# What does this cyclotransferase surface want from a nanobody?

The target is a putative gamma-glutamylcyclotransferase from Desulforhopalus sp. IMCC35007, and the binder is a nanobody. The chemical problem is a mixed surface: greasy side chains lie beside an acid, a base and a polar loop with exposed backbone. A binder has to cover the greasy parts without leaving the polar groups unsatisfied.

Every effect on binding below comes from a computed score of a modelled interface; nothing here has been measured, and the structures are predictions too.

Target sequence: MPNSYDMMQAMELLTSPLKFYFFPMTMSNLFTYGSLMCADIMYQVSGQQPIHQAAYLDDYFCSQMHDETYPGIAPSDGNRVKGVLYLNLDHLALSRLDSFEGEYYERKEVSVLTESCGQVLAMAYIIKPQFRHLMTGTPWNYEQFLHTGKRQFEMNYLGFTRI

Starting nanobody: QVQLVESGGGLVQAGGSLRLSCAASGYISSIFQIGWFRQAPGKEREGVAAMSWNGSQTLYADSVKGRFTISRDKGKNTVYLQMDSLKPEDTATYYCAAGTSPESPAAYDQWGQGTQVTVSS

Numbering runs sequentially along each chain. In the starting model, the binder's CDR1 and CDR2 loops cover the target's Gln49, Pro50, Ile51 and His52. Its CDR3 reaches the target's Met37, Asp40, Tyr142 and Lys150. Each design below changes the reference, meaning the best design so far.

## Pro105Tyr

Predicted affinity rises with this CDR3 substitution, and Tyr105 joins the reference. The binder's Pro105 rests on the target's Met37 and Tyr142. Tyr105 keeps both and extends to the target's Lys82 and Gly83. The likely reason is size: a large aromatic side chain covers more of this partly greasy patch than a compact proline.

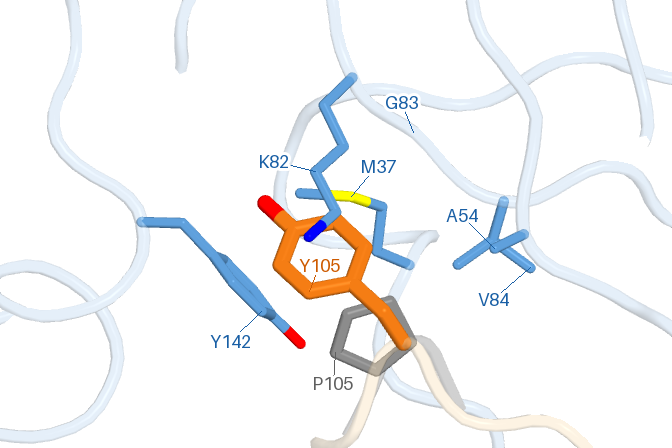
Close-up of Pro105Tyr, with the old side chain in gray, the new one in orange and the target's Met37, Ala54, Lys82, Gly83, Val84 and Tyr142 in blue. Each close-up shows one of several predicted models, with close polar atoms joined by dashes; the text follows the consensus of the predictions, so the two can differ.

## Phe32Tyr + Asn54Ser

This pair, one substitution in CDR1 and one in CDR2, lowers predicted affinity, so the reference keeps Phe32 and Asn54. Phe32 packs against the target's Ala39 and Gln49, while Tyr32 keeps only Gln49. Asn54 packs on Gln49 and hydrogen-bonds to it through its own backbone; Ser54 makes only slight contact there. The shorter serine probably covers Gln49 less well, but the pair alone cannot say which substitution costs more.

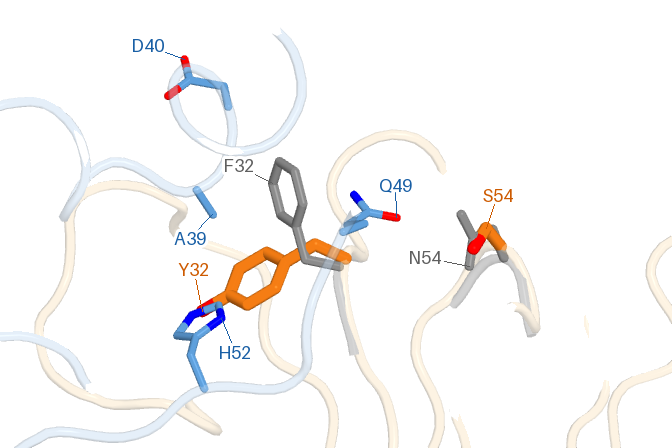
Close-up of Phe32Tyr + Asn54Ser, with the target's Ala39, Asp40, Gln49 and His52.

## Ala107Val

Predicted affinity falls, and Ala107 stays. This CDR3 residue sits on the target's His52 and Gln53, and valine still touches both. The binder's Gln33 even picks up packing on the target's Ile51. The listed contacts therefore don't explain the loss.

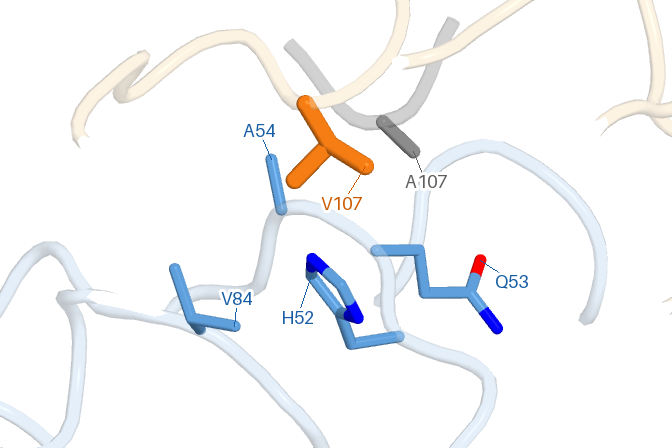
Close-up of Ala107Val, with the target's His52, Gln53, Ala54 and Val84.

## Glu103Asp

Predicted affinity is essentially unchanged, and the reference keeps Glu103. That CDR3 glutamate forms a salt bridge with the target's Lys150, packs on Leu146 and hydrogen-bonds to Tyr142 through its backbone. Asp103 loses the salt bridge, but its side chain hydrogen-bonds to Tyr142, and it still packs on Leu146.

Nearby, the binder's Ser104 gains hydrogen bonds to the backbone of the target's Met37 and Ala39, while Phe32 and Pro102 lose packing. Aspartate is one carbon shorter, which may explain the lost reach to Lys150; the new hydrogen bonds plausibly offset it.

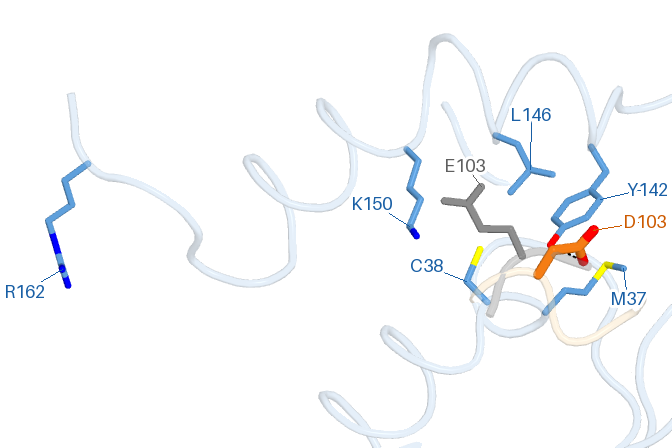
Close-up of Glu103Asp, with the target's Met37, Cys38, Tyr142, Leu146, Lys150 and Arg162.

## Ala106Gly

Predicted affinity rises, and Gly106 enters the reference. Ala106, in CDR3, has no steady contact with the target. Gly106 lightly touches the target's His52, Gln53, Ala54 and Val84, and the neighboring Tyr105 gains a backbone-to-backbone hydrogen bond with Ala54. Pro102 loses its packing on Ala39. Removing the side chain may let this stretch of CDR3 settle closer to the target.

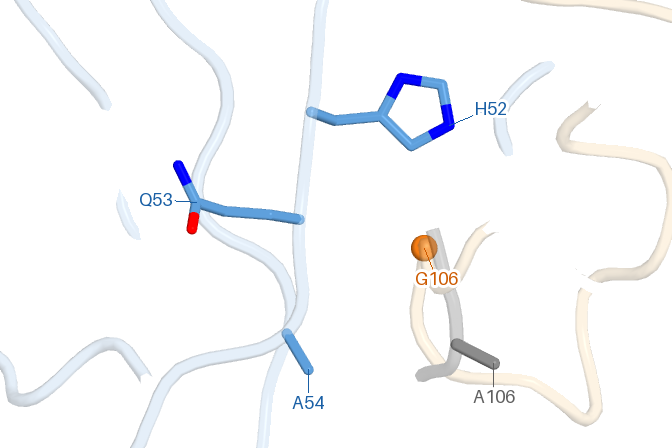
Close-up of Ala106Gly, the old binder laid onto the new pose, with the target's His52, Gln53 and Ala54.

## Ser52Thr

Predicted affinity falls, and Ser52 stays. In CDR2, Ser52 packs on the target's Gln49, whereas Thr52 only grazes Gln49 and Ile51. The binder's Trp53 loses its backbone hydrogen bond to Gln49, and Phe32 loses its contacts with Ala39 and Asp40. Ala107 does gain packing on His52. Threonine's extra bulk may disturb a close fit around Gln49.

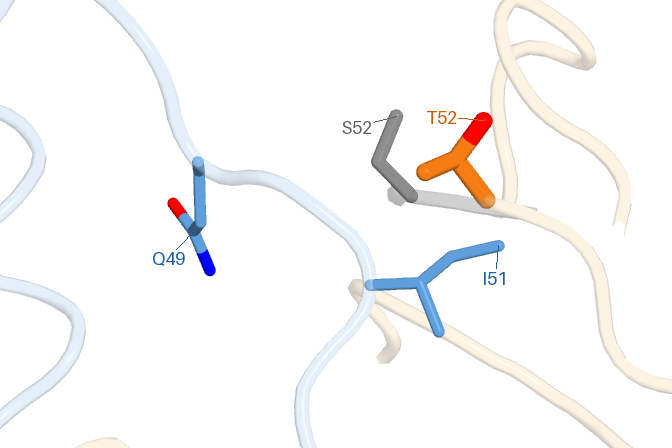
Close-up of Ser52Thr, with the target's Gln49 and Ile51.

## Gly106Leu

Predicted affinity falls, and the reference keeps Gly106. The large leucine finds no steady contact of its own, and Tyr105 loses the backbone hydrogen bond with the target's Ala54. The binder's Asn54 also stops packing on Gln49. New packing by Glu103 on Lys150 and by Ala107 on His52 does not make up for this. Together with Ala106Gly, the result suggests that side-chain bulk here works against close backbone contact.

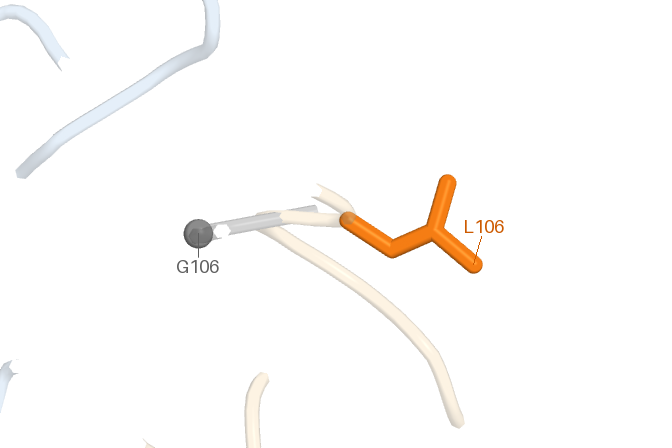
Close-up of Gly106Leu, the old binder laid onto the new pose, with no target residue close enough to be drawn.

## Phe32Tyr

On its own, against the current reference, this substitution raises predicted affinity, and Tyr32 is carried forward. Phe32 packs on the target's Ala39, Asp40 and Gln49; Tyr32 keeps the first two and loses Gln49. That count does not explain a gain. Tyrosine's hydroxyl may simply suit these polar surroundings better than a bare ring, though no new hydrogen bond appears.

The result also makes Asn54Ser the likelier culprit in the earlier pair, with the caution that Gly106 has since changed the background.

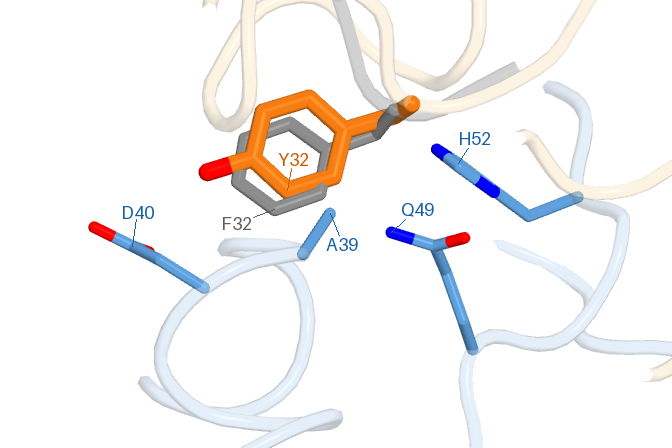
Close-up of Phe32Tyr, with the target's Ala39, Asp40, Gln49 and His52.

## Ser104Val + Ala107Asp

Predicted affinity falls for this CDR3 pair, and neither substitution is kept. Ser104 and Ala107 have no steady contacts in this reference. Val104 lightly touches the target's Met37 and Tyr142, and Asp107 does the same to Ala54. Meanwhile, Glu103 loses its packing on Leu146 and Tyr105 loses Gly83. The new contacts look too weak to repay those losses, but the blame cannot be divided between the two.

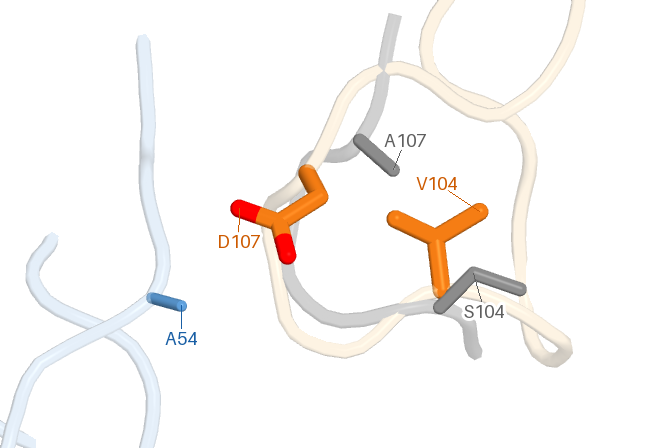
Close-up of Ser104Val + Ala107Asp, with the target's Ala54.

## Ala50Val + Ser101Val

Predicted affinity rises, and both substitutions join the reference. Ala50, in CDR2, only lightly touches the target's Ile51; Val50 packs on it properly. Position 101, in CDR3, has no steady target contact before or after. A larger greasy side chain against Ile51 is a reasonable explanation, yet the share owed to Ser101Val remains unknown.

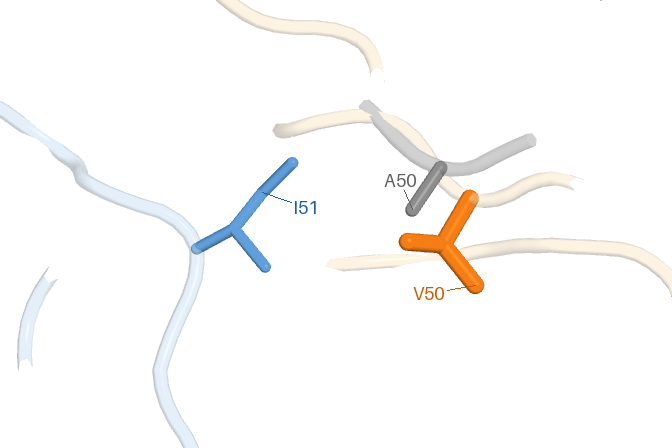
Close-up of Ala50Val from this pair, with the target's Ile51.

## Tyr105Ser

Predicted affinity falls sharply, and Tyr105 stays. In the reference it packs on the target's Met37, Ala54, Lys82, Gly83, Val84 and Tyr142, and shares a backbone hydrogen bond with Ala54. Ser105 keeps only faint touches, loses Tyr142 altogether and loses that hydrogen bond. Serine is probably too small to fill the space the aromatic side chain occupies.

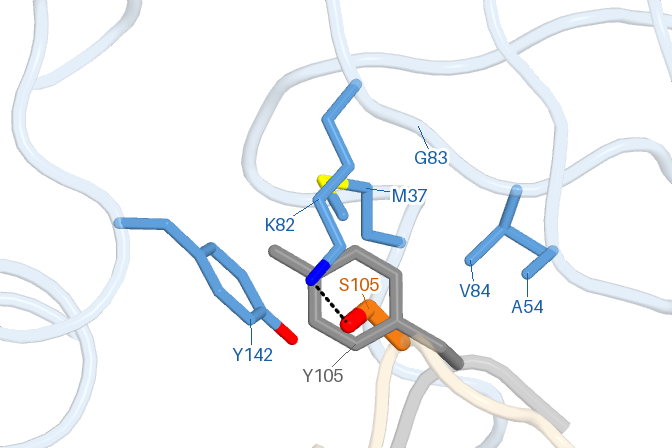
Close-up of Tyr105Ser, with the target's Met37, Ala54, Lys82, Gly83, Val84 and Tyr142.

## Tyr32Ile

This substitution cuts predicted affinity heavily, and Tyr32 remains. Tyr32 now packs on the target's Gln49; Ile32 shifts to Ala39 and His52. Contact is therefore exchanged rather than simply lost. The inference is that an aromatic side chain suits this place better than a branched aliphatic one.

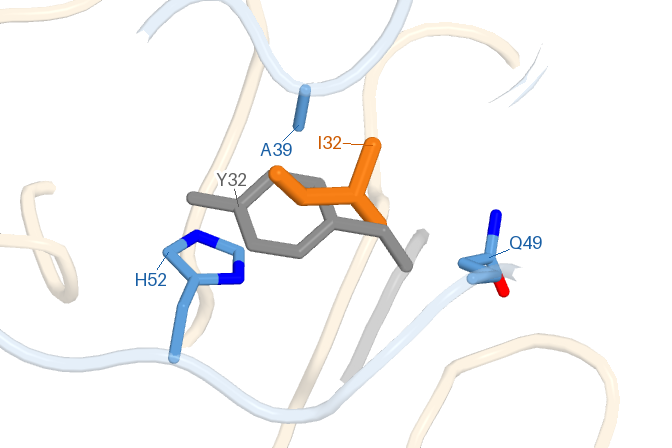
Close-up of Tyr32Ile, with the target's Ala39, Gln49 and His52.

## Ser52Asp + Gly106Tyr

Predicted affinity drops a long way, and the reference is unchanged. Ser52 and Gly106 both make light contacts, with the target's Gln49 and Ile51 and with His52 and Gln53 respectively. The model places neither replacement side chain reliably, so the contacts offer no dependable reason, and the pair does not show which substitution does the damage.

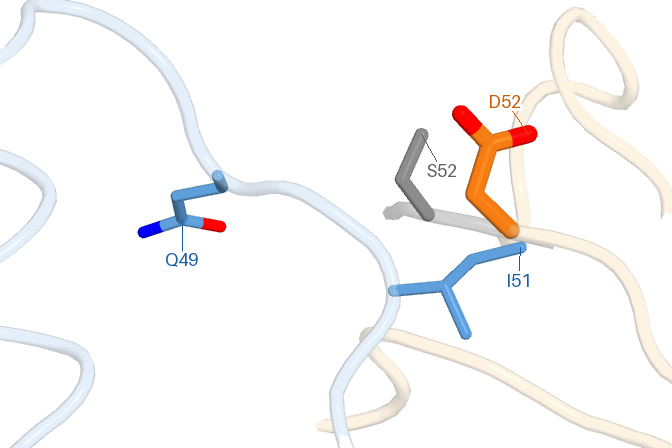
Close-up of Ser52Asp from this pair, with the target's Gln49 and Ile51.

## Tyr32His + Glu103Lys

Predicted affinity falls severely, and both original residues stay. His32 actually gains contacts, packing on the target's Ala39, Asp40 and Tyr43 and hydrogen-bonding to Gln49. Lys103, however, has no steady contact, so the salt bridge with Lys150 and the packing on Leu146 vanish. Pro102 also loses its contacts with Ala39 and Asp40. Putting a positive charge where a negative one faced Lys150 is a plausible cause, though the pair leaves histidine's part unresolved.

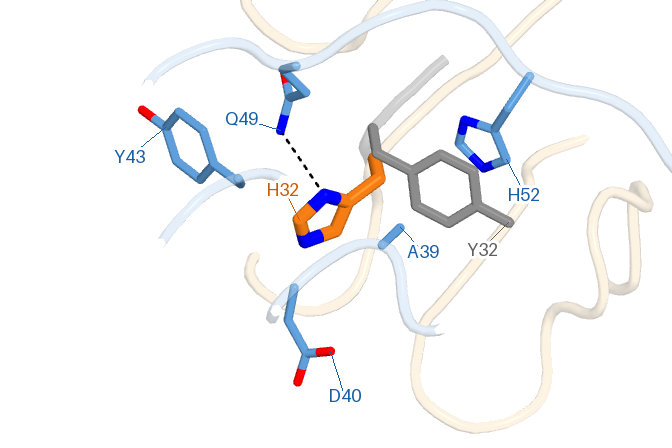
Close-up of Tyr32His from this pair, with the target's Ala39, Asp40, Tyr43, Gln49 and His52.

## Gln57Ile

Predicted affinity falls by a large margin, and Gln57 stays. This CDR2 side chain packs on the target's Pro50 and Ile51 and hydrogen-bonds to the backbone of Ile51, Leu87 and Asn88. Ile57 still packs on Pro50 and Ile51, and adds Asn88, but it cannot form those hydrogen bonds. Their loss is the likely reason: greasy contact alone does not replace them.

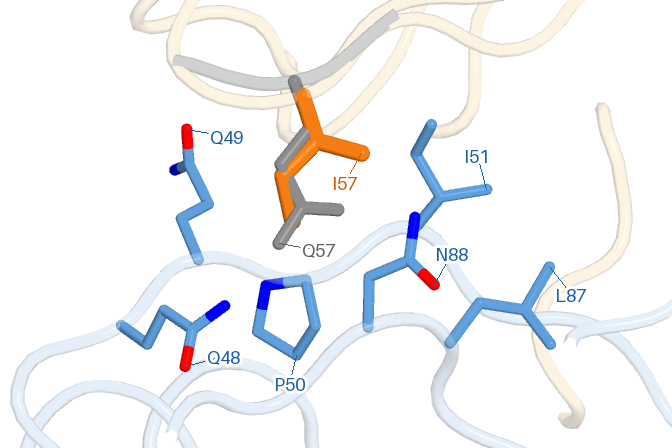
Close-up of Gln57Ile, the old binder laid onto the new pose, with the target's Gln48, Gln49, Pro50, Ile51, Leu87 and Asn88.

## The best design and what the site favors

The best design is the one reached with Ala50Val + Ser101Val. It also carries Phe32Tyr, Pro105Tyr and Ala106Gly, and its predicted affinity is far above the start's.

Final nanobody: QVQLVESGGGLVQAGGSLRLSCAASGYISSIYQIGWFRQAPGKEREGVAVMSWNGSQTLYADSVKGRFTISRDKGKNTVYLQMDSLKPEDTATYYCAAGTVPESYGAYDQWGQGTQVTVSS

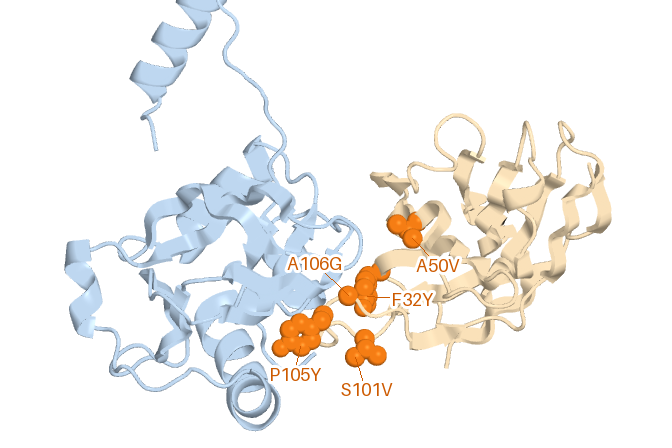
The whole final complex, with the target in pale blue, the binder in pale orange and the side chains that differ from the start as orange spheres.

The predictions favor a large aromatic side chain at binder position 105, over the target's Met37, Lys82 and Tyr142; proline does less well and serine much worse. Beside it, position 106 favors glycine, and bulk is best avoided.

Position 57 needs a side chain that can hydrogen-bond to the exposed backbone of Ile51, Leu87 and Asn88. Position 32 favors tyrosine, with phenylalanine somewhat behind and isoleucine far behind. Position 103 favors an acid near Lys150: glutamate and aspartate score alike, while lysine appears only in a pair that fares badly.

Small residues look best at positions 52 and 107, where even modest additions cost predicted affinity. Valine at 50 probably helps by covering Ile51, and Asn54 seems worth keeping over Gln49, but both readings rest partly on paired substitutions. Gln33, which hydrogen-bonds to His52, and Pro102, which pairs with the backbone of Ala39, also belong to the modelled interface, though no substitution tests them.